Interviewer: How does a small protein grip a surface where greasy side chains lie among charged ones? That is the problem at this site on a putative pre-16S rRNA nuclease from the Parcubacteria group.

The target sequence is: MKVLAIDYGAKRVGLAIGDSETNLALPHGVLADMNDDELVNRLKEIIIEEEIDIIIVGEPVTLMGHASEQTQKSREFAQFLEKYLTVPVKLFDERLTSRRADAATLGATMPTRNRDELAAMFLLQDYLDKQKSNNF

The starting binder, a 65-residue minibinder, is: QLSEKEIKRIEGSLDYLRELIKEAYRKADSDAEREAVEELERRLLAAERRFAELRREQERERAAQ

Predicted starting complex, target first:
Amino acid sequence: MKVLAIDYGAKRVGLAIGDSETNLALPHGVLADMNDDELVNRLKEIIIEEEIDIIIVGEPVTLMGHASEQTQKSREFAQFLEKYLTVPVKLFDERLTSRRADAATLGATMPTRNRDELAAMFLLQDYLDKQKSNNF
Amino acid sequence: QLSEKEIKRIEGSLDYLRELIKEAYRKADSDAEREAVEELERRLLAAERRFAELRREQERERAAQ
């Protein structure tokens, strides 16, 4: 099962692609400076080119489990994608494990675009690891 | 299993991450930044080990045919 992970942001979205058979998540770039139509069209191309079966979108709930404005925007983005794309779109809870690797602590060591695609990679690796663990 | 296209994509992505990590080590200026880069490197090494395992499995399957 080929999975595309999206780290959603207002100006940029970070991308990662992985496979539940290989259990490898790897960065797949960043989409920036696009309106909604351009974004959807580019994602449709990626779905076909990479034979994507499912999309996951990070859901940044607070540590106490409350929805923030960012949480609401991620939910709206996922609903928008479900409306226009041909594959399932699932929200995935970002609380806890990958935050440390993503965090602002990498900030000065690399440009923002690199951090965005790494965030998507970490999200996807956590997703794949949980799917494998559930199949034990 | 892995097509030639996927093998090349994985190899390119691992090389890309390795270069990012090398540059990140040069720019890391605090213990916190260095620790974050070390964690990213641990993830790269795990991915490299997993890819090597997949390649060996694929080679064994081909040899058995």
């Amino acid at each position: 099962m080929k999975v595309l992970a999206i780290d959603y942001g207002a100006k940029r979205v970070g991308l990662a692609i992985g496979d539940s058979e290989t259990n490898l998540a790897l960065p797949h770039g960043v989409l920036a400076d696009m309106n909604d139509d351009e974004l959807v069209n580019r994602l449709k191309e990626i779905i076909i080119e990479e034979e994507i079966d499912i999309i996951i979108v990070g859901e940044p709930v607070t540590l106490m489990g409350h929805a923030s404005e960012q949480t609401q925007k991620s939910r709206e983005f996922a609903q928008f994608l479900e409306k226009y794309l041909t594959v399932p779109v699932k929200l995935f809870d970002e609380r806890l494990t990958s935050r440390r690797a993503d965090a602002a602590t990498l900030g000065a060591t690399m440009p923002t675009r690199n951090r965005d695609e790494l965030a998507a990679m970490f999200l996807l690796q956590d997703y794949l690891d949980k799917q494998k663990s559930n199949n034990f | 299993q892995l097509s030639e296209k996927e093998i090349k994509r994985i190899e390119g992505s691992l090389d890309y991450l390795r270069e990012l990590i090398k540059e990140a080590y040069r720019k890391a200026d605090s213990d916190a930044e260095r620790e974050a880069v070390e964690e990213l490197e641990r993830r790269l090494l795990a991915a490299e080990r997993r890819f090597a395992e997949l390649r060996r499995e694929q080679e064994r399957e081909r040899a058995a045919q």

Designer: It lays two helices across the target's strand residues Leu24, Leu26 and Pro27 and helical residues Leu118, Met121 and Phe122, with charged groups around the rim. All structures and changes in binding here are computed rather than measured. Each step makes swaps in the reference, the best binder so far.

Interviewer: Take arginine 9 to lysine and phenylalanine 51 to tyrosine. Arg9 grazes the target's Ile17, Leu26 and Glu50, and Phe51 its Leu24. Would binding get stronger?

Designer: No, predicted binding stays about the same, so the reference stands. Lys9 forms a salt bridge with target Glu50, but Tyr51 finds no lasting partner and binder Arg50 leaves target Leu24. Gains and losses may cancel.

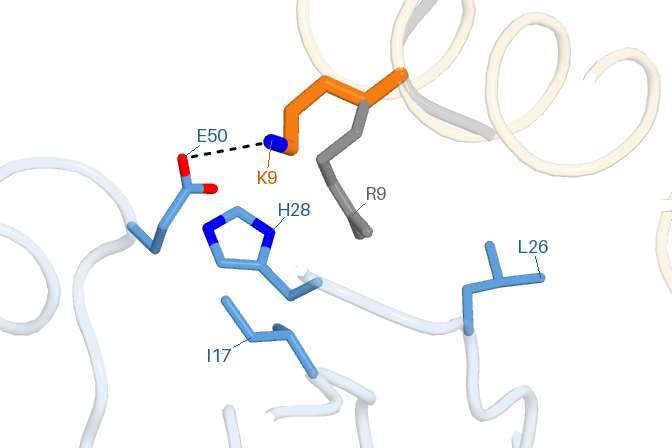
Arginine 9 to lysine near target Ile17, Leu26 and Glu50, with the old side chain gray, the new one orange and target residues blue. The close-ups each come from a single predicted structure, whose polar contacts are dashed; the text counts only contacts that most of the models share.

Interviewer: Leucine 20 to alanine and arginine 43 to glutamine change residues resting against the target's Asn114 and Phe122, respectively. Do they compromise binding?

Designer: Yes, severely, in the prediction. Gln43 still meets Phe122, but Ala20 only skims target Met110 and Asn114. A methyl group probably leaves leucine's space underfilled, though either swap could be responsible.

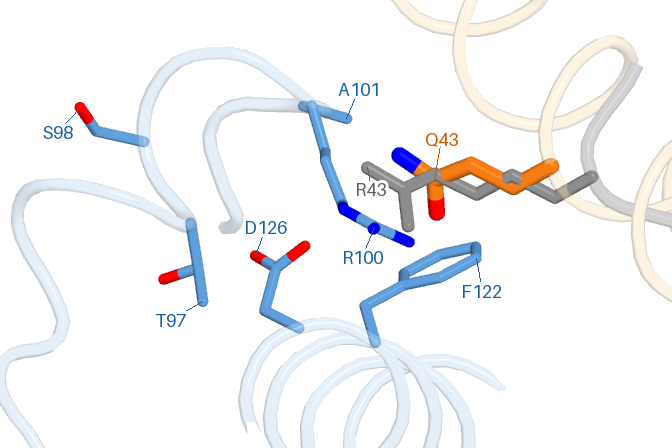
Arginine 43 to glutamine, with target Ala101, Phe122 and Asp126.

Interviewer: Glu6 pairs with the target's Lys2 but sits near its Asp19, while Lys27 leans on its Thr109. Would glutamate 6 to lysine with lysine 27 to isoleucine make binding worse or better?

Designer: Worse, as modelled. Ile27 keeps the Thr109 contact. Lys6 pairs with Asp19 but now faces Lys2, trading one repulsion for another. Binder Glu39 and Arg43 also approach like charges, the target's Asp102 and Arg99, which may add to the cost.

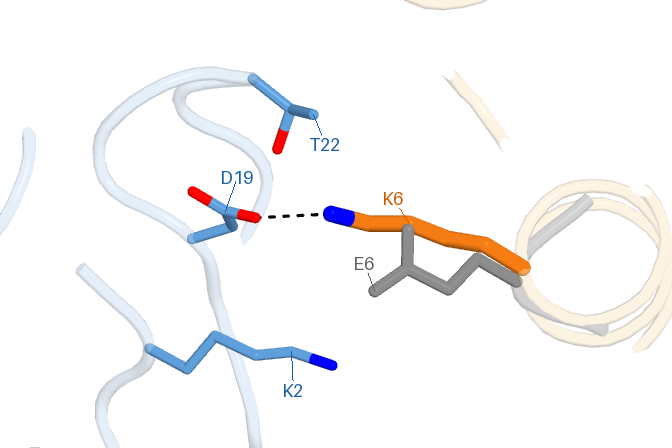
Glutamate 6 to lysine, with target Lys2, Asp19 and Thr22.

Interviewer: Consider arginine 9 to glutamine with alanine 47 to methionine. Arg9 brushes the target's Ile17, Leu26 and Glu50, and Ala47 hardly reaches its Leu24. How does recognition change?

Designer: Predicted recognition improves, and this becomes the reference. Gln9 hydrogen-bonds to Glu50, and Met47 settles against Leu24, although binder Glu6 loses its salt bridge. Methionine's long, flexible, nonpolar chain plausibly fills space that alanine leaves open, but the swaps share the credit.

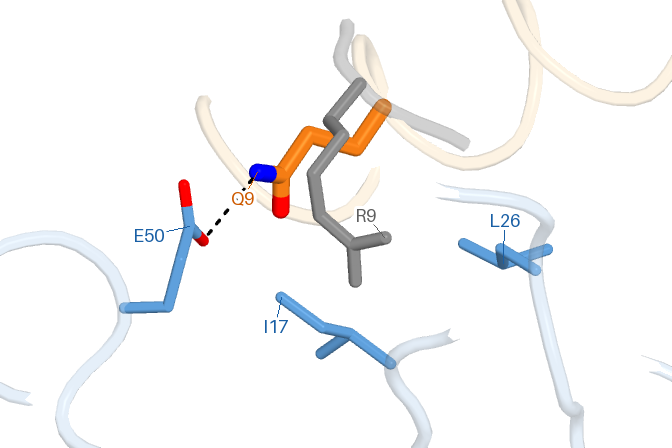
Arginine 9 to glutamine, with target Ile17, Leu26 and Glu50.

Interviewer: What about glutamate 6 to alanine and tyrosine 16 to glutamate? Glu6 lies near the target's Asp19. Tyr16 lies against its Pro27 and Glu117 and hydrogen-bonds to Asn114 and Glu117. Would binding strengthen?

Designer: No, it is predicted to weaken sharply. Neither new residue holds on to the target, and binder Leu17 loses target Met121. Glutamate lacks tyrosine's ring and hydroxyl donor, and Glu117 would likely repel it.

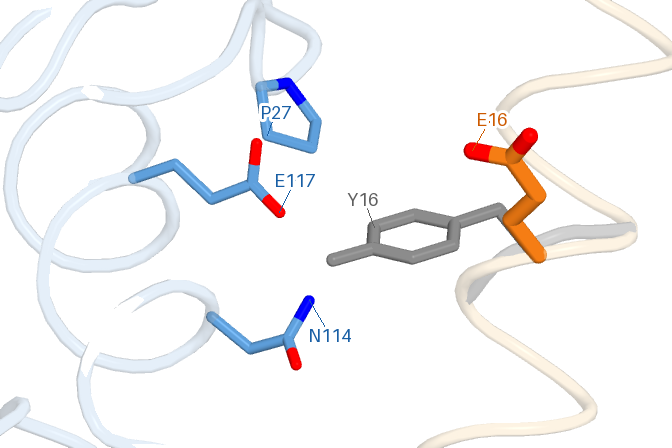
Tyrosine 16 to glutamate, with target Pro27, Asn114 and Glu117.

Interviewer: Do glutamate 6 to proline and leucine 54 to tyrosine compromise binding? Glu6 neighbours the target's Asp19, and Leu54 rests on its Thr22.

Designer: Yes, the computed loss is large. Pro6 has no stable partner. Tyr54 reaches target Glu21 and Thr22, but binder Arg50 abandons their backbone for target Gln125 and Asp129. Proline may strain the first helix, or the bulky ring may displace Arg50.

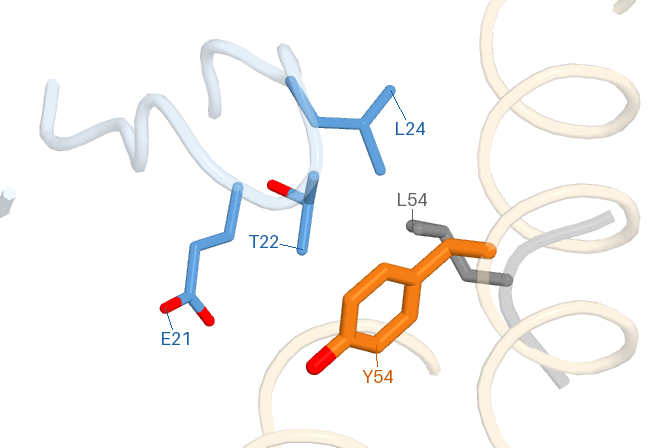
Leucine 54 to tyrosine, with target Glu21, Thr22 and Leu24.

Interviewer: In the reference, Leu20 nestles among the target's Met110, Asn114 and Leu118, and Met47 covers its Leu24. Would leucine 20 to isoleucine with methionine 47 to valine be worse or better?

Designer: Far worse, by prediction. Ile20 keeps Met110 and Asn114 but loses Leu118, and Val47 makes only glancing contacts. Both branch right beside the backbone, so shape and reach seem to matter beyond greasiness.

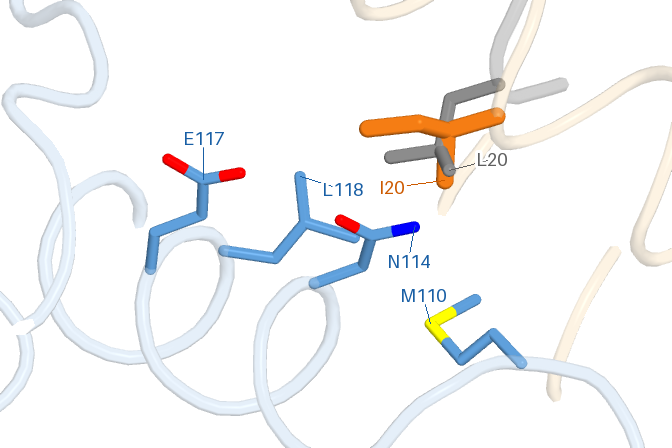
Leucine 20 to isoleucine, with target Met110, Asn114 and Leu118.

Interviewer: Ile10 touches the target's Leu24, and Glu33 its Thr109. How do isoleucine 10 to alanine and glutamate 33 to phenylalanine alter recognition?

Designer: Modelled recognition worsens greatly. Ala10 gives up Leu24 and just grazes target Leu26. Phe33 spans target Thr105 and Thr109, but binder Ala36 and Val37 lose their hold on target Leu106 and Thr109. The small residue may leave a gap while the large one crowds its neighbours.

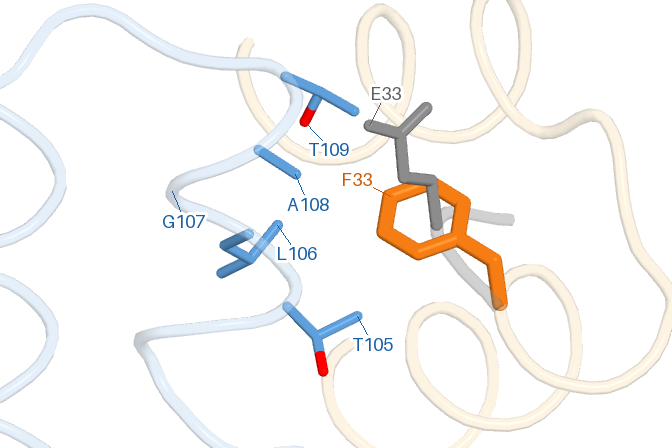
Glutamate 33 to phenylalanine, with target Thr105, Leu106 and Thr109.

Interviewer: Lys5 hydrogen-bonds to the backbone of the target's Glu49, and Met47 sits against its Leu24. With lysine 5 to glutamate and methionine 47 to phenylalanine, would binding get stronger?

Designer: No, it is expected to be much weaker. Glu5 loses the bond and puts negative charge near the target's acidic Glu49 and Glu50. Phe47 touches target Leu24 and Leu26, but binder Ile10 loses Leu24, so the rigid ring may intrude.

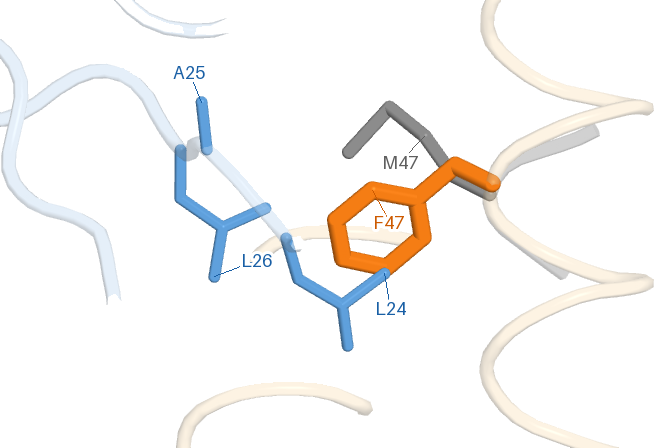
Methionine 47 to phenylalanine, with target Leu24, Ala25 and Leu26.

Interviewer: Ala32 only brushes the target's Thr105, and Glu39 has no regular partner. Do alanine 32 to arginine and glutamate 39 to alanine compromise binding?

Designer: No, they are a predicted improvement, and both carry forward. Arg32 still only brushes Thr105 and Ala39 stays free, while binder Glu6 regains target Lys2. The swapped residues' contacts don't explain the gain. Removing negative charge near target Asp102 might help.

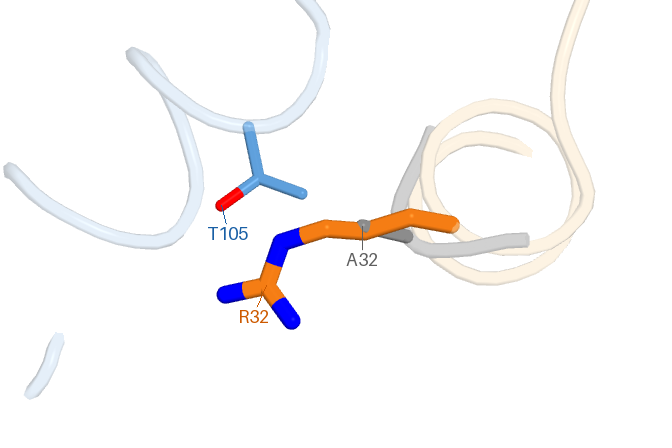
Alanine 32 to arginine, with target Thr105.

Interviewer: Would tyrosine 16 to histidine with alanine 46 to leucine be worse or better? Tyr16 engages the target's Pro27, Asn114 and Glu117, while Ala46 makes no sustained contact.

Designer: Much worse, the prediction says. His16 retains only a hydrogen bond to Glu117, Leu46 adds no contact, and binder Leu20 loses target Met110 and Leu118. The smaller ring probably cannot match tyrosine's span.

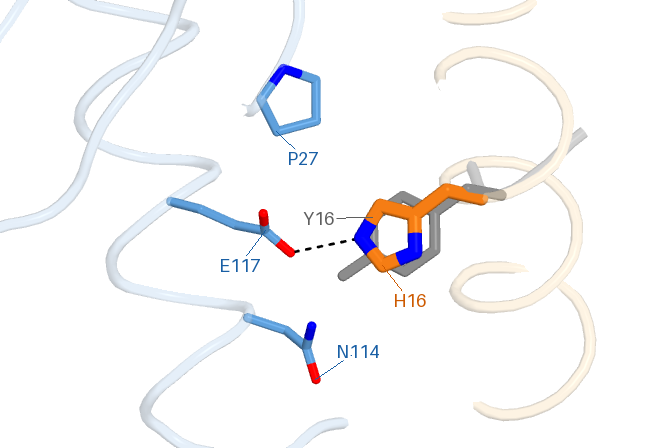
Tyrosine 16 to histidine, with target Pro27, Asn114 and Glu117.

Interviewer: How do methionine 47 to threonine and leucine 54 to phenylalanine affect recognition? The old residues lie against the target's Leu24 and Thr22, respectively.

Designer: Predicted recognition worsens. Phe54 keeps Thr22, but Thr47 scarcely reaches target Leu24 and Leu26, and binder Lys5 and Gln9 lose their hydrogen bonds. Threonine, like valine, looks too short. Binder Arg50 again turns toward target Gln125 and Asp129, as it does with Tyr54.

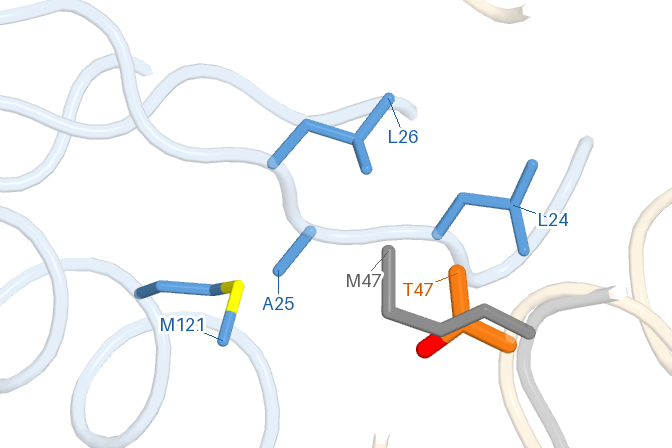
Methionine 47 to threonine, with target Leu24, Leu26 and Met121.

Interviewer: Leu17 fits against the target's Pro27 and Met121, and Glu23 skims its Thr109. Would leucine 17 to phenylalanine with glutamate 23 to histidine strengthen binding?

Designer: No, computed binding drops steeply. His23 remains peripheral. Phe17 adds target Leu118, yet binder Lys5, Glu6 and Gln9 lose their hydrogen bonding or salt bridging. The larger ring may lever the first helix out of position.

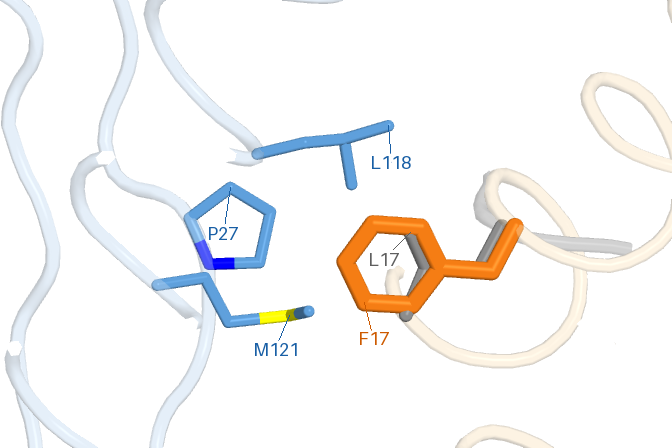
Leucine 17 to phenylalanine, with target Pro27, Leu118 and Met121.

Interviewer: Do glutamate 6 to arginine and isoleucine 10 to tyrosine compromise binding? Glu6 pairs with the target's Lys2 beside Asp19, and Ile10 meets its Leu24.

Designer: Yes, heavily, as modelled. Arg6 presses against the like-charged Lys2. Tyr10 contacts target Leu24 and Leu26 and hydrogen-bonds to Thr22, but binder Arg50 loses its backbone bonds to target Glu21 and Thr22. Repulsion and crowding could both contribute.

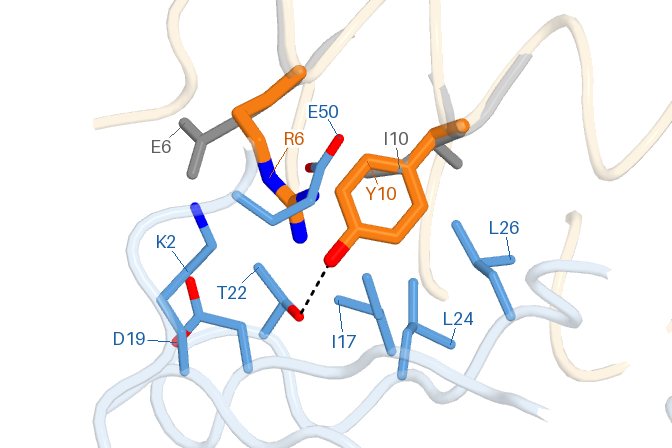
Isoleucine 10 to tyrosine and glutamate 6 to arginine, with target Lys2, Asp19, Thr22, Leu24 and Leu26.

Interviewer: Lys5 bonds to the target's Glu49 backbone, and Arg32 lightly touches its Thr105. Would lysine 5 to asparagine with arginine 32 to threonine be worse or better?

Designer: Worse, in the prediction. Neither new residue keeps a partner, and binder Glu6 and Leu20 lose target Lys2 and Leu118. Asparagine is probably too short for this acidic edge, and both swaps remove positive charge.

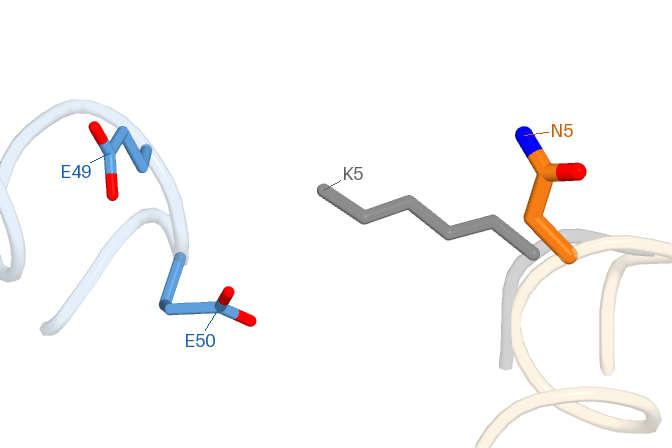
Lysine 5 to asparagine, with target Glu49 and Glu50.

Interviewer: Take lysine 5 to arginine and arginine 43 to histidine. Lys5 holds the target's Glu49 backbone, while Arg43 pairs with its Asp102 and rests on Phe122. How does recognition change?

Designer: Predicted recognition improves, so both swaps stay. Arg5 forms a salt bridge with target Glu50. His43 gives up Asp102 but lies against target Met121, Phe122 and Gln125. A long cation plausibly suits the acidic edge and a compact ring the helix face, though their contributions cannot be separated.

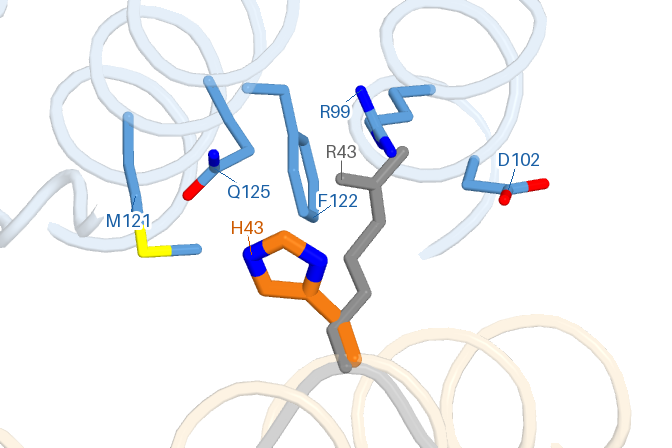
Arginine 43 to histidine, with target Asp102, Met121, Phe122 and Gln125.

Interviewer: Which design comes out best overall?

Designer: That one, predicted to bind far better than the start. It carries Arg5, Gln9, Arg32, Ala39, His43 and Met47.

Its sequence is: QLSEREIKQIEGSLDYLRELIKEAYRKADSDREREAVEALERHLLAMERRFAELRREQERERAAQ

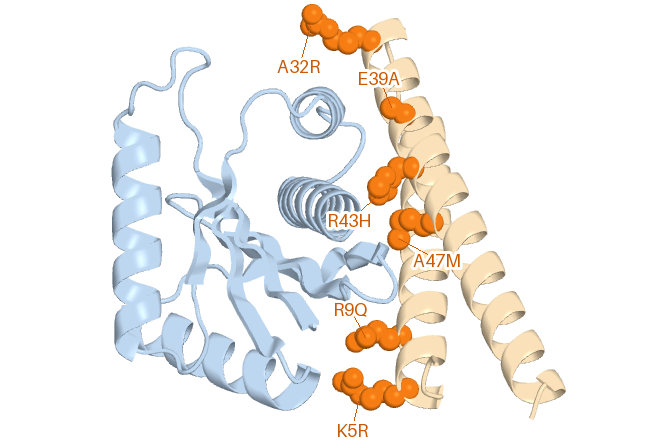
The final complex, with the target pale blue, the binder pale orange and side chains that differ from the start as orange spheres.

Interviewer: So what does this target want from a binder?

Designer: The swaps come in pairs, so single positions remain inferences. The predictions favor a closely fitted nonpolar core: binder Ile10 and Met47 on target Leu24, Leu17 on Pro27 and Met121, and Leu20 among Met110, Asn114 and Leu118. Binder Tyr16 supplies both a ring for target Pro27 and hydrogen bonds to Asn114 and Glu117. Binder Leu40 and His43 cover target Phe122.

At the rim, they favor a long cation at binder position 5 and glutamine at 9 for target Glu50, glutamate at 6 for target Lys2, and Arg50 bonded to the target's Glu21 and Thr22 backbone. They argue against shortening the core side chains, early branching at 20 or 47, positive charge at 6, and bulky aromatics at 10, 17, 33, 47 or 54, where added contacts often come with losses elsewhere.